The target is a VRR-NUC domain-containing protein from Apibacter.

Target sequence: MSKTLKTYNSTPPIDKEKKIARKRNNLESKLQRACIKWFKYQYPQEVIFAIPNGGKRSKIEAAIMKGEGVLQGVSDLFVMSGKNGYNGLFVEMKTGSNTLSSYQKQFIKTAQDKGYKTEVCYSFEEFIEKVTEYLN

Starting minibinder sequence: SMLNFIKQLKNPKIRKQAKKINKLIKKKKKIKKIIKAFKKLEKLVPKDNPAYEPIKEIISKLENGEIDDDYEEIKINFAWIVVHHLLSEKQ

The two are predicted to dock like this:
């Protein structure tokens, strides 16, 4: 009988990946919350709201939400103010080097075709700039 | 821009220190310099101000290496601090 014990670290990398993903989600959330706080301070007479597309979902929950009208790729934020011939502004918030998904690209094109302005913002400063440009 | 946002702060000492922090982050200066600049801001902000605890938190995270050289995370936390202070000045 072999006495060689192979100690396998069978722990999947799931805990490390889950921790990194949770930190990125928390950071993106803080960015978006800072943007919302600034918007409400700067434009108290304007309306902005979030369109929740994230969160934990089972396959069953995802099917129910799709049946309730949830659309993949919808931008994170909507500014409900018509300006310069546009019916409103959709804003997608991104952190790091993340790129647009195919669903997000599809939504953005559809929104543009239907007369909405769209922006993708990778920072608080970019959000301020793009929103100020749209509303002024 | 972030600078135009910082200019809206009413307290001149806090505004000046926030401008300094913004420049250090933009130029990606050494973390030790950024920590020192946040500590100066901490001393200027009253303890009952909503920005105070966020300032303490970023200092702790930077000192413990939890943020490392992630300047994007530093920028986001800084924006969070400035927004909370600005709202506190509105009353």
């Amino acid at each position: 009988m072999s006495k060689t014990l192979k100690t396998y670290n069978s722990t999947p990398p799931i805990d490390k990946e889950k921790k990194i993903a949770r930190k990125r989600n928390n950071l993106e959330s803080k960015l978006q919350r800072a943007c919302i706080k600034w918007f409400k301070y700067q434009y108290p007479q304007e309306v902005i709201f979030a369109i929740p597309n994230g969160g934990k979902r089972s396959k069953i929950e995802a099917a129910i939400m799709k049946g309730e009208g949830v659309l993949q790729g919808v931008s994170d934020l909507f500014v409900m103010s018509g300006k310069n011939g546009y019916n409103g502004l959709f804003v997608e918030m991104k952190t790091g080097s993340n790129t647009l998904s195919s669903y997000q690209k599809q939504f953005i094109k559809t929104a543009q075709d239907k007369g909405y302005k769209t922006e993708v913002c990778y920072s608080f400063e970019e959000f301020i700039e793009k929103v100020t440009e749209y509303l002024n | 821009s972030m600078l135009n946002f910082i200019k809206q702060l009413k307290n001149p000492k806090i505004r000046k220190q926030a401008k300094k922090i913004n420049k250090l982050i933009k130029k990606k200066k050494k973390i030790k310099k950024i920590i020192k600049a946040f500590k100066k801001l901490e001393k200027l902000v009253p303890k009952d101000n909503p920005a105070y605890e966020p300032i303490k938190e970023i200092i702790s995270k930077l000192e413990n290496g939890e943020i490392d050289d992630d300047y994007e995370e530093i920028k986001i936390n800084f924006a969070w601090i400035v927004v909370h202070h600005l709202l506190s000045e509105k009353q």

All structures and effects on binding described here are estimates from computational prediction, and none has been measured.

The first mutant combines M2A, F5Y, D70A and V83M, and its predicted binding is far down on the starting design, which remains the baseline. The mutant cannot be placed reliably on the target. In the baseline, M2, F5 and V83 all lie against target F124, with F5 also reaching target W38 and I128, while loop residue D70 only grazes target R24. Disturbing this hydrophobic cluster is a likely cause, although no single substitution can be blamed.

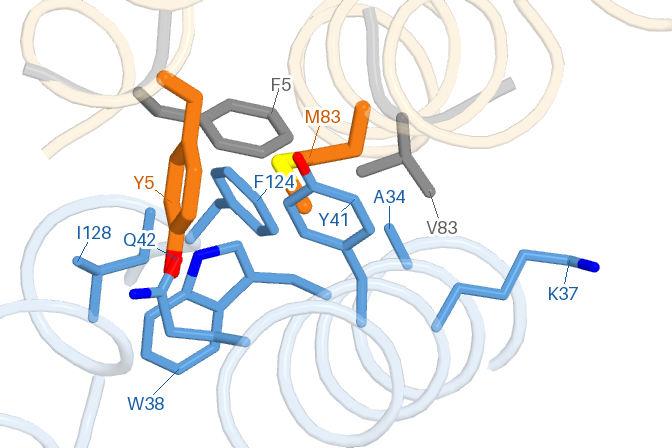
V83M and F5Y overlaid on the baseline pose near target W38, F124 and I128, with old side chains in gray, new ones in orange and target residues in blue. Each close-up shows one of several predicted models, with close polar atoms joined by dashes; a bond that most other predictions lack is treated as absent in the text.

With H84G and L87Y in place, the binder is predicted to bind less well. Both positions lie in helix 5 and initially rest against target K37. G84 hardly reaches that lysine, and Y87 retains contact only with target Y41. Further away, E72 loses its contacts with target T95 and G96, and K75 its salt bridge to target E125. Reduced packing around the lysine may contribute, as may glycine's low helix propensity.

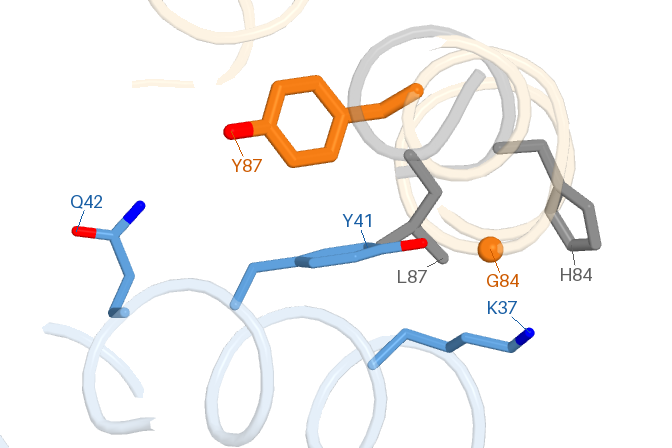
L87Y and H84G beside target K37, Y41 and Q42.

For D70E with E72D, the computed binding outlook is negative. In the baseline, E72 of helix 5 forms a salt bridge with target R24, lies against target T95 and hydrogen-bonds to the backbone of target G96. Neither D72 nor E70 keeps a stable contact. Aspartate has the same charge as glutamate but is one methylene shorter, which suggests that reach matters at position 72.

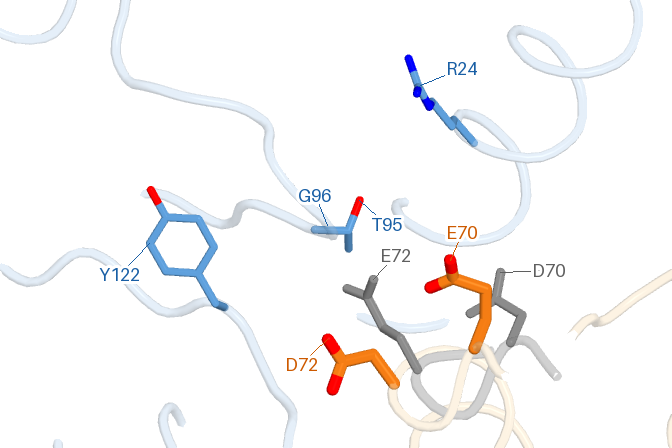
E72D and D70E near target R24, T95 and G96.

Under F5Y and A79S, predicted affinity moves downward. Y5, in helix 1, leaves the hydrophobic patch of target W38, F124 and I128 and lies against target E125, while S79 stays on target F124. The binder shifts, so that E73 gains a salt bridge to target K30 and E72 loses target T95 and G96. Both substitutions add a hydroxyl, which this nonpolar surface probably accommodates poorly.

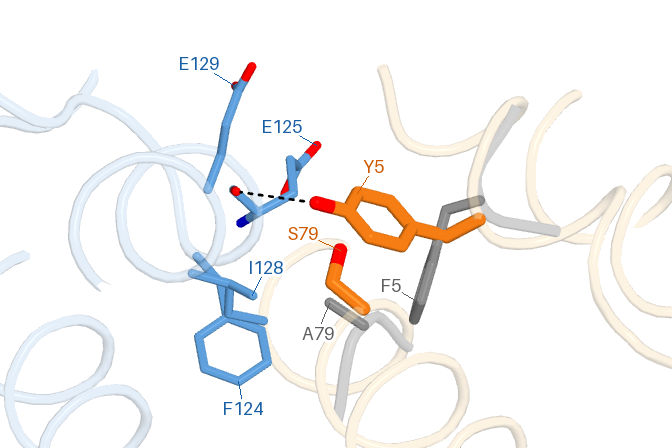
F5Y and A79S near target F124, E125 and I128, with the old binder overlaid on the new pose.

Together, F5L, K29S, W80E and L87V are predicted to make the binder more potent than the baseline. In helix 5, W80 lay across target K30, R33, A34 and K37; E80 touches only target K30 but forms a salt bridge with it. L5 and V87 preserve their predecessors' contacts with smaller side chains, loop position 29 stays off the interface, and Q8 gains a hydrogen bond to target Y41. The charge pair may help, but its share is not isolated. This mutant becomes the baseline.

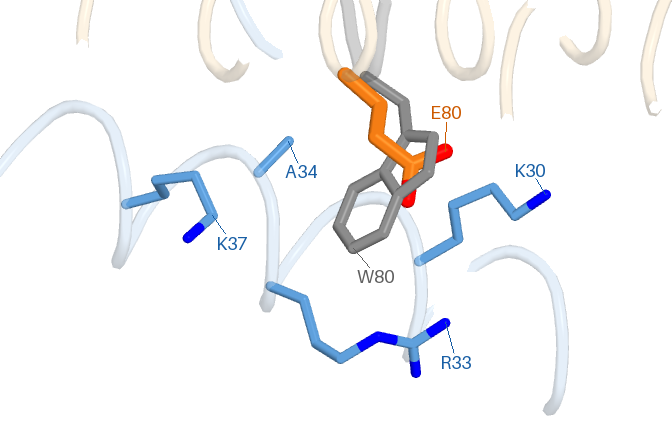
W80E beside target K30, R33, A34 and K37.

For the L5Y, Q8L, E73L and A79R mutant, the expected strength of binding shrinks sharply, and no dependable complex emerges. The substitutions remove the side chains behind Q8's hydrogen bond to target Y41 and E73's salt bridge to target K23. They also put a long, charged arginine where alanine meets target F124 and return tyrosine to position 5. Any of these could be harmful.

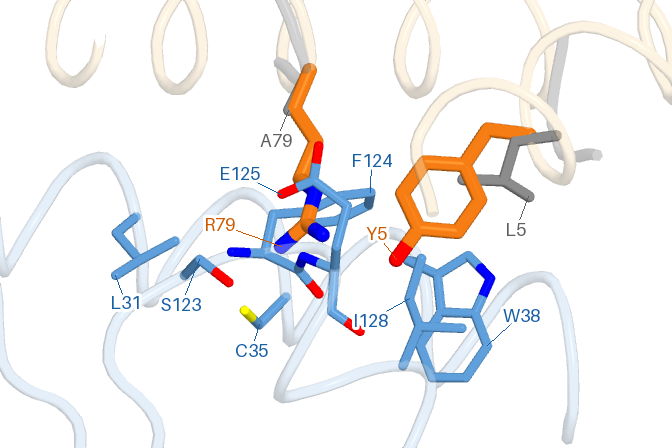
L5Y and A79R overlaid on the baseline pose near target W38, F124 and I128.

The prediction for N77Q with V83I is that binding is down. N77, in helix 5, hydrogen-bonds to target K30, whereas the longer Q77 only brushes it. I83 keeps the valine's contacts with target K37, W38 and F124, and E72 loses contact with target T95. The missing hydrogen bond is the most visible explanation, though crowding by isoleucine is also possible.

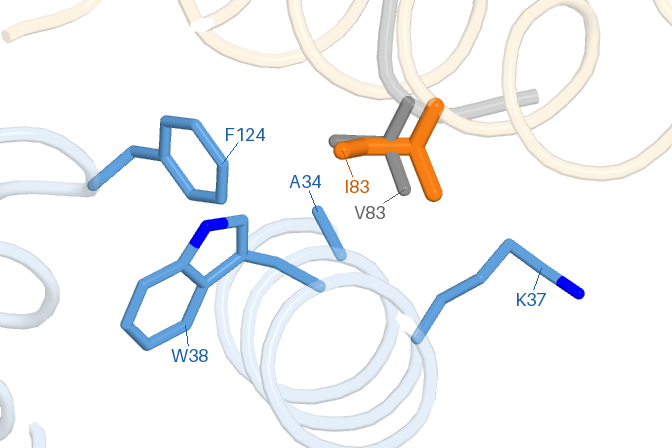
V83I among target A34, K37, W38 and F124.

With E73Q and V83E in place, the binder is modelled as binding far worse, and its position is uncertain. Q73 lacks the charge that paired E73 with target K23, and E83 brings a carboxylate to the site bordered by target W38 and F124. Burying a charge against aromatic rings is probably costly, even with target K37 nearby.

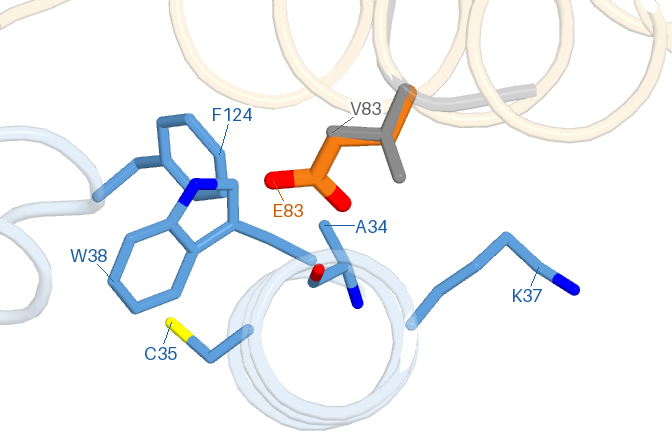
V83E overlaid on the baseline pose among target K37, W38 and F124.

For E73P with I76E, the predicted outlook is strongly negative, with no reliable binding mode. In the baseline, I76 of helix 5 nestles against target L27, K30 and L31. Glutamate is presumably a poor partner for these leucines, while proline at 73 removes the acid facing target K23 and may distort the helix.

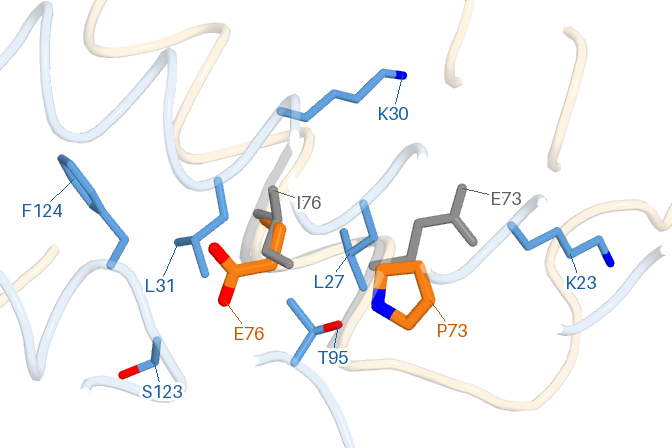
I76E and E73P near target K23, L27, K30 and L31.

Under K75R and V83Y, computed affinity falls steeply, and the complex is not modelled with confidence. K75R conserves the charge of a helix 5 residue that now only skims target E125. V83Y is the more drastic change, and its large ring may not fit the space between target K37, W38 and F124.

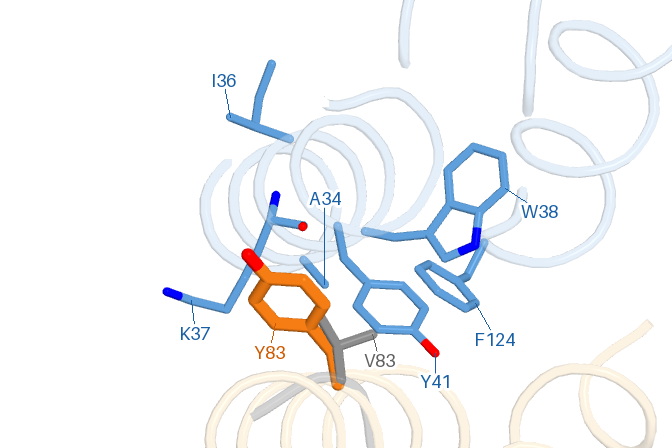
V83Y overlaid on the baseline pose near target K37, W38, Y41 and F124.

E57L and D70H are predicted to leave the binder about as potent as the baseline. L57, in helix 4, gives up the glutamate's salt bridge to target K30, and H70 loses a marginal contact with target K23. Meanwhile, K61 no longer sits near the like charge of target K30, and E72 gains contact with target L27. These changes may offset one another or simply matter little. The baseline is retained.

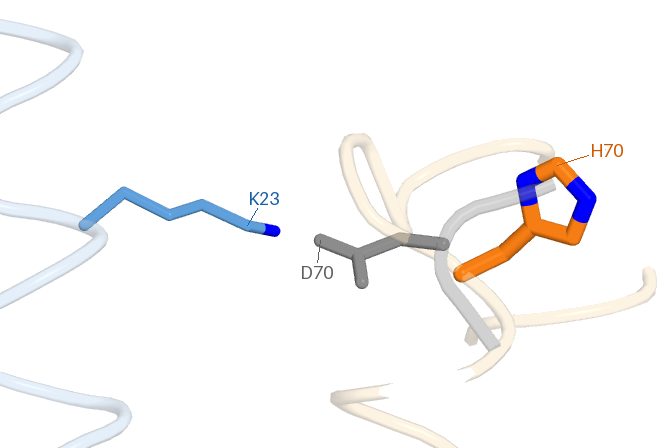
D70H near target K23.

For the Q8K and H84E mutant, the predicted strength of binding grows. In helix 1, K8 hydrogen-bonds to target Q42, whereas Q8 bonded to target Y41. E84 lies against target K37 as the histidine did and adds a salt bridge, a plausible source of the gain on this lysine-rich helix. Both substitutions enter the baseline.

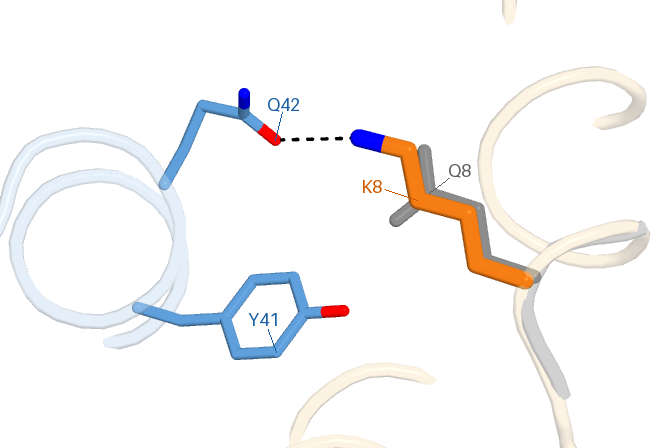
Q8K beside target Y41 and Q42.

The call for I76K with K90R is that predicted binding is far down, with no trustworthy placement. K90, in the loop after helix 5, rests on target Y41 and hydrogen-bonds to its backbone, a role that arginine could in principle fill. I76K seems the likelier problem, since it puts a positive charge against target L27 and L31 and next to target K30.

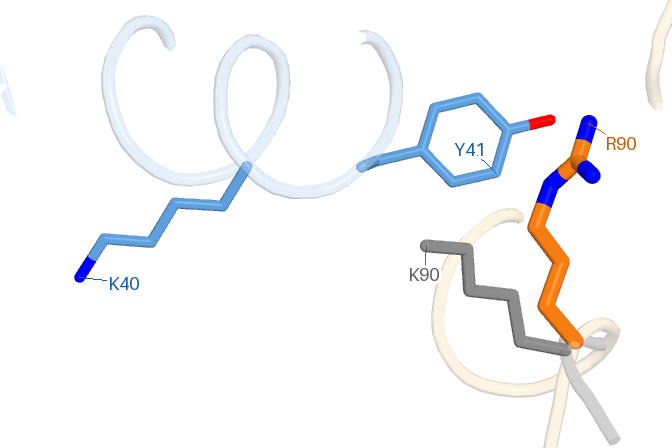
K90R overlaid on the baseline pose beside target K40 and Y41.

With K8E, E73D, V83F and L86A in place, the binder is expected to bind far worse, and its placement is again unresolved. The mutant reverses the charge facing target Q42, shortens the acid paired with target K23 and trims the leucine on target Y41. It also puts an aromatic ring at position 83, where extra bulk may be poorly tolerated. These effects cannot be separated.

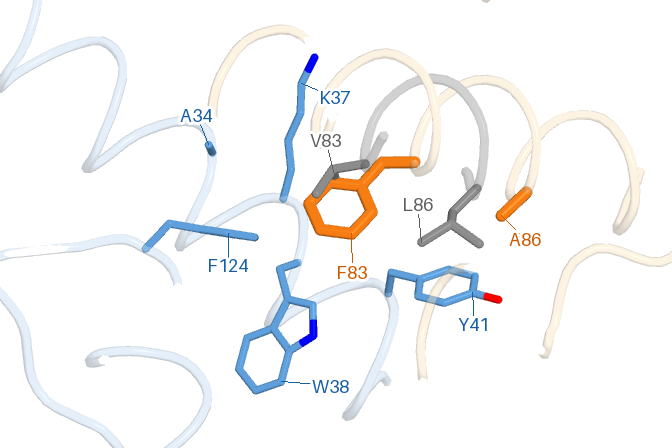
V83F and L86A near target K37, W38, Y41 and F124.

For S60K with E84H, the modelled outlook is negative. Position 60, in helix 4, has no persistent target contact with either side chain. H84 still lies against target K37 but lacks the salt bridge, and V87 gains contact with target Y41. This reversion supports the inference that an acid is useful at 84, although an indirect effect of S60K is not excluded.

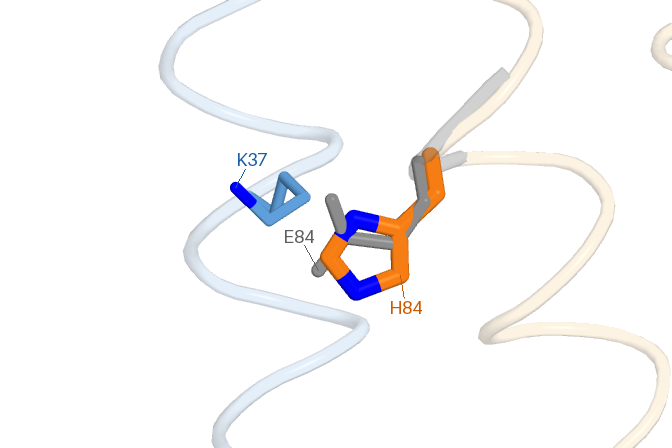
E84H beside target K37.

Under I76S and E84N, predicted affinity drops sharply, and the binder finds no well-defined position. Serine offers little of the nonpolar surface that I76 presents to target L27 and L31, and asparagine cannot form a salt bridge with target K37. Both losses probably contribute.

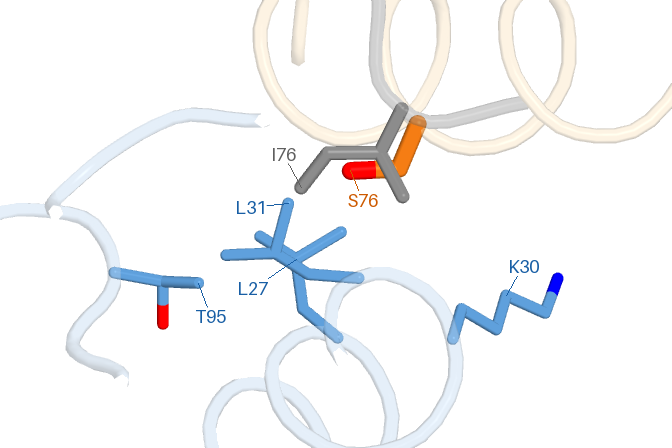
I76S near target L27, K30 and L31.

E80V and L86V are predicted to render the binder more potent than the baseline. V80 stays against target K30 without the salt bridge, V86 keeps the leucine's contact with target Y41, and K8 and V87 now also lie against that tyrosine. Closer packing around target Y41 may account for the gain. The charge at 80 appears dispensable, so the earlier step that included W80E may have owed more to reduced bulk or to the accompanying substitutions. Both valines are carried forward.

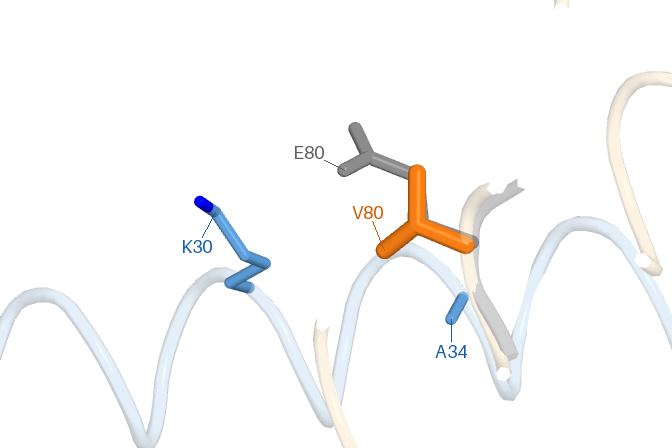
E80V beside target K30 and A34.

For the K8L, E72D, I76V and V87K mutant, the computed strength of binding shrinks greatly. The binder adopts a different pose, in which V76 leaves target L27 and L31 for target A34, K37, W38, Y41 and F124. D72 pairs with target K30 instead of contacting target T95 and G96, L8 loses its hold on the target, and K87 only grazes target Q42. Changing several anchors at once presumably destabilizes the original arrangement.

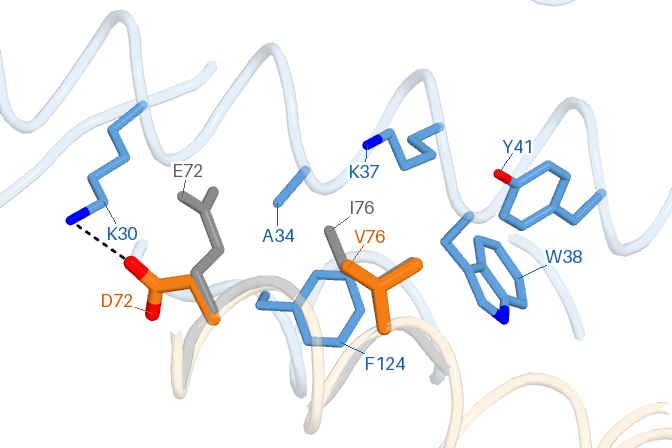
I76V and E72D near target K30, K37, W38, Y41 and F124, with the old binder overlaid on the new pose.

The prediction for K75N with I76Y is that binding is far down, with no credible complex. K75 has no lasting target contact in this baseline, which points toward I76Y. Tyrosine is probably too bulky to take the isoleucine's place against target L27, K30 and L31.

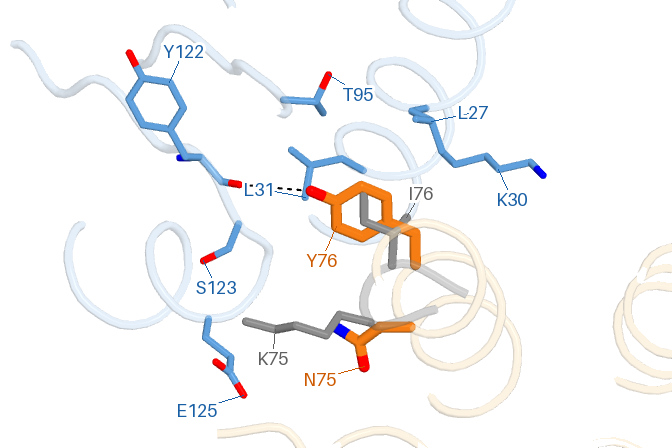
I76Y and K75N near target L27, K30, L31 and E125.

The best design overall is the mutant that introduced E80V and L86V. It differs from the start by F5L, Q8K, K29S, W80V, H84E, L86V and L87V, is predicted to bind far better, and has a confidently modelled interface.

Final sequence: SMLNLIKKLKNPKIRKQAKKINKLIKKKSKIKKIIKAFKKLEKLVPKDNPAYEPIKEIISKLENGEIDDDYEEIKINFAVIVVEHVVSEKQ

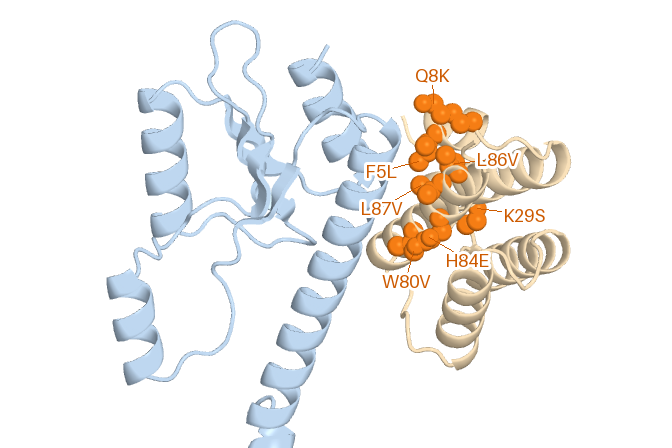
The whole final complex, with the target in pale blue, the binder in pale orange and side chains that differ from the start as orange spheres.

The predictions favor a binder that presents compact nonpolar side chains along helix 5, supported by helix 1. I76 meets target L27 and L31, while M2, L5, A79 and V83 cover target F124, with L5 and V83 also reaching target W38. Every mutant altering I76 or V83 fares worse, although each carries other substitutions. Valines suit position 80, against target K30, and positions 86 and 87, against target Y41, which K8 and K90 also contact.

Around this core, the favored polar residues are E73 for target K23, E84 for target K37, N77 for target K30, E72 for the backbone of target G96 and K8 for target Q42. Salt bridges to target K30 from positions 57 and 80 appear optional. The predictions argue against charged or aromatic residues at 76 and 83, tyrosine at 5, enlarging A79 or making it polar, shortening E72, and replacing the glutamates at 73 and 84.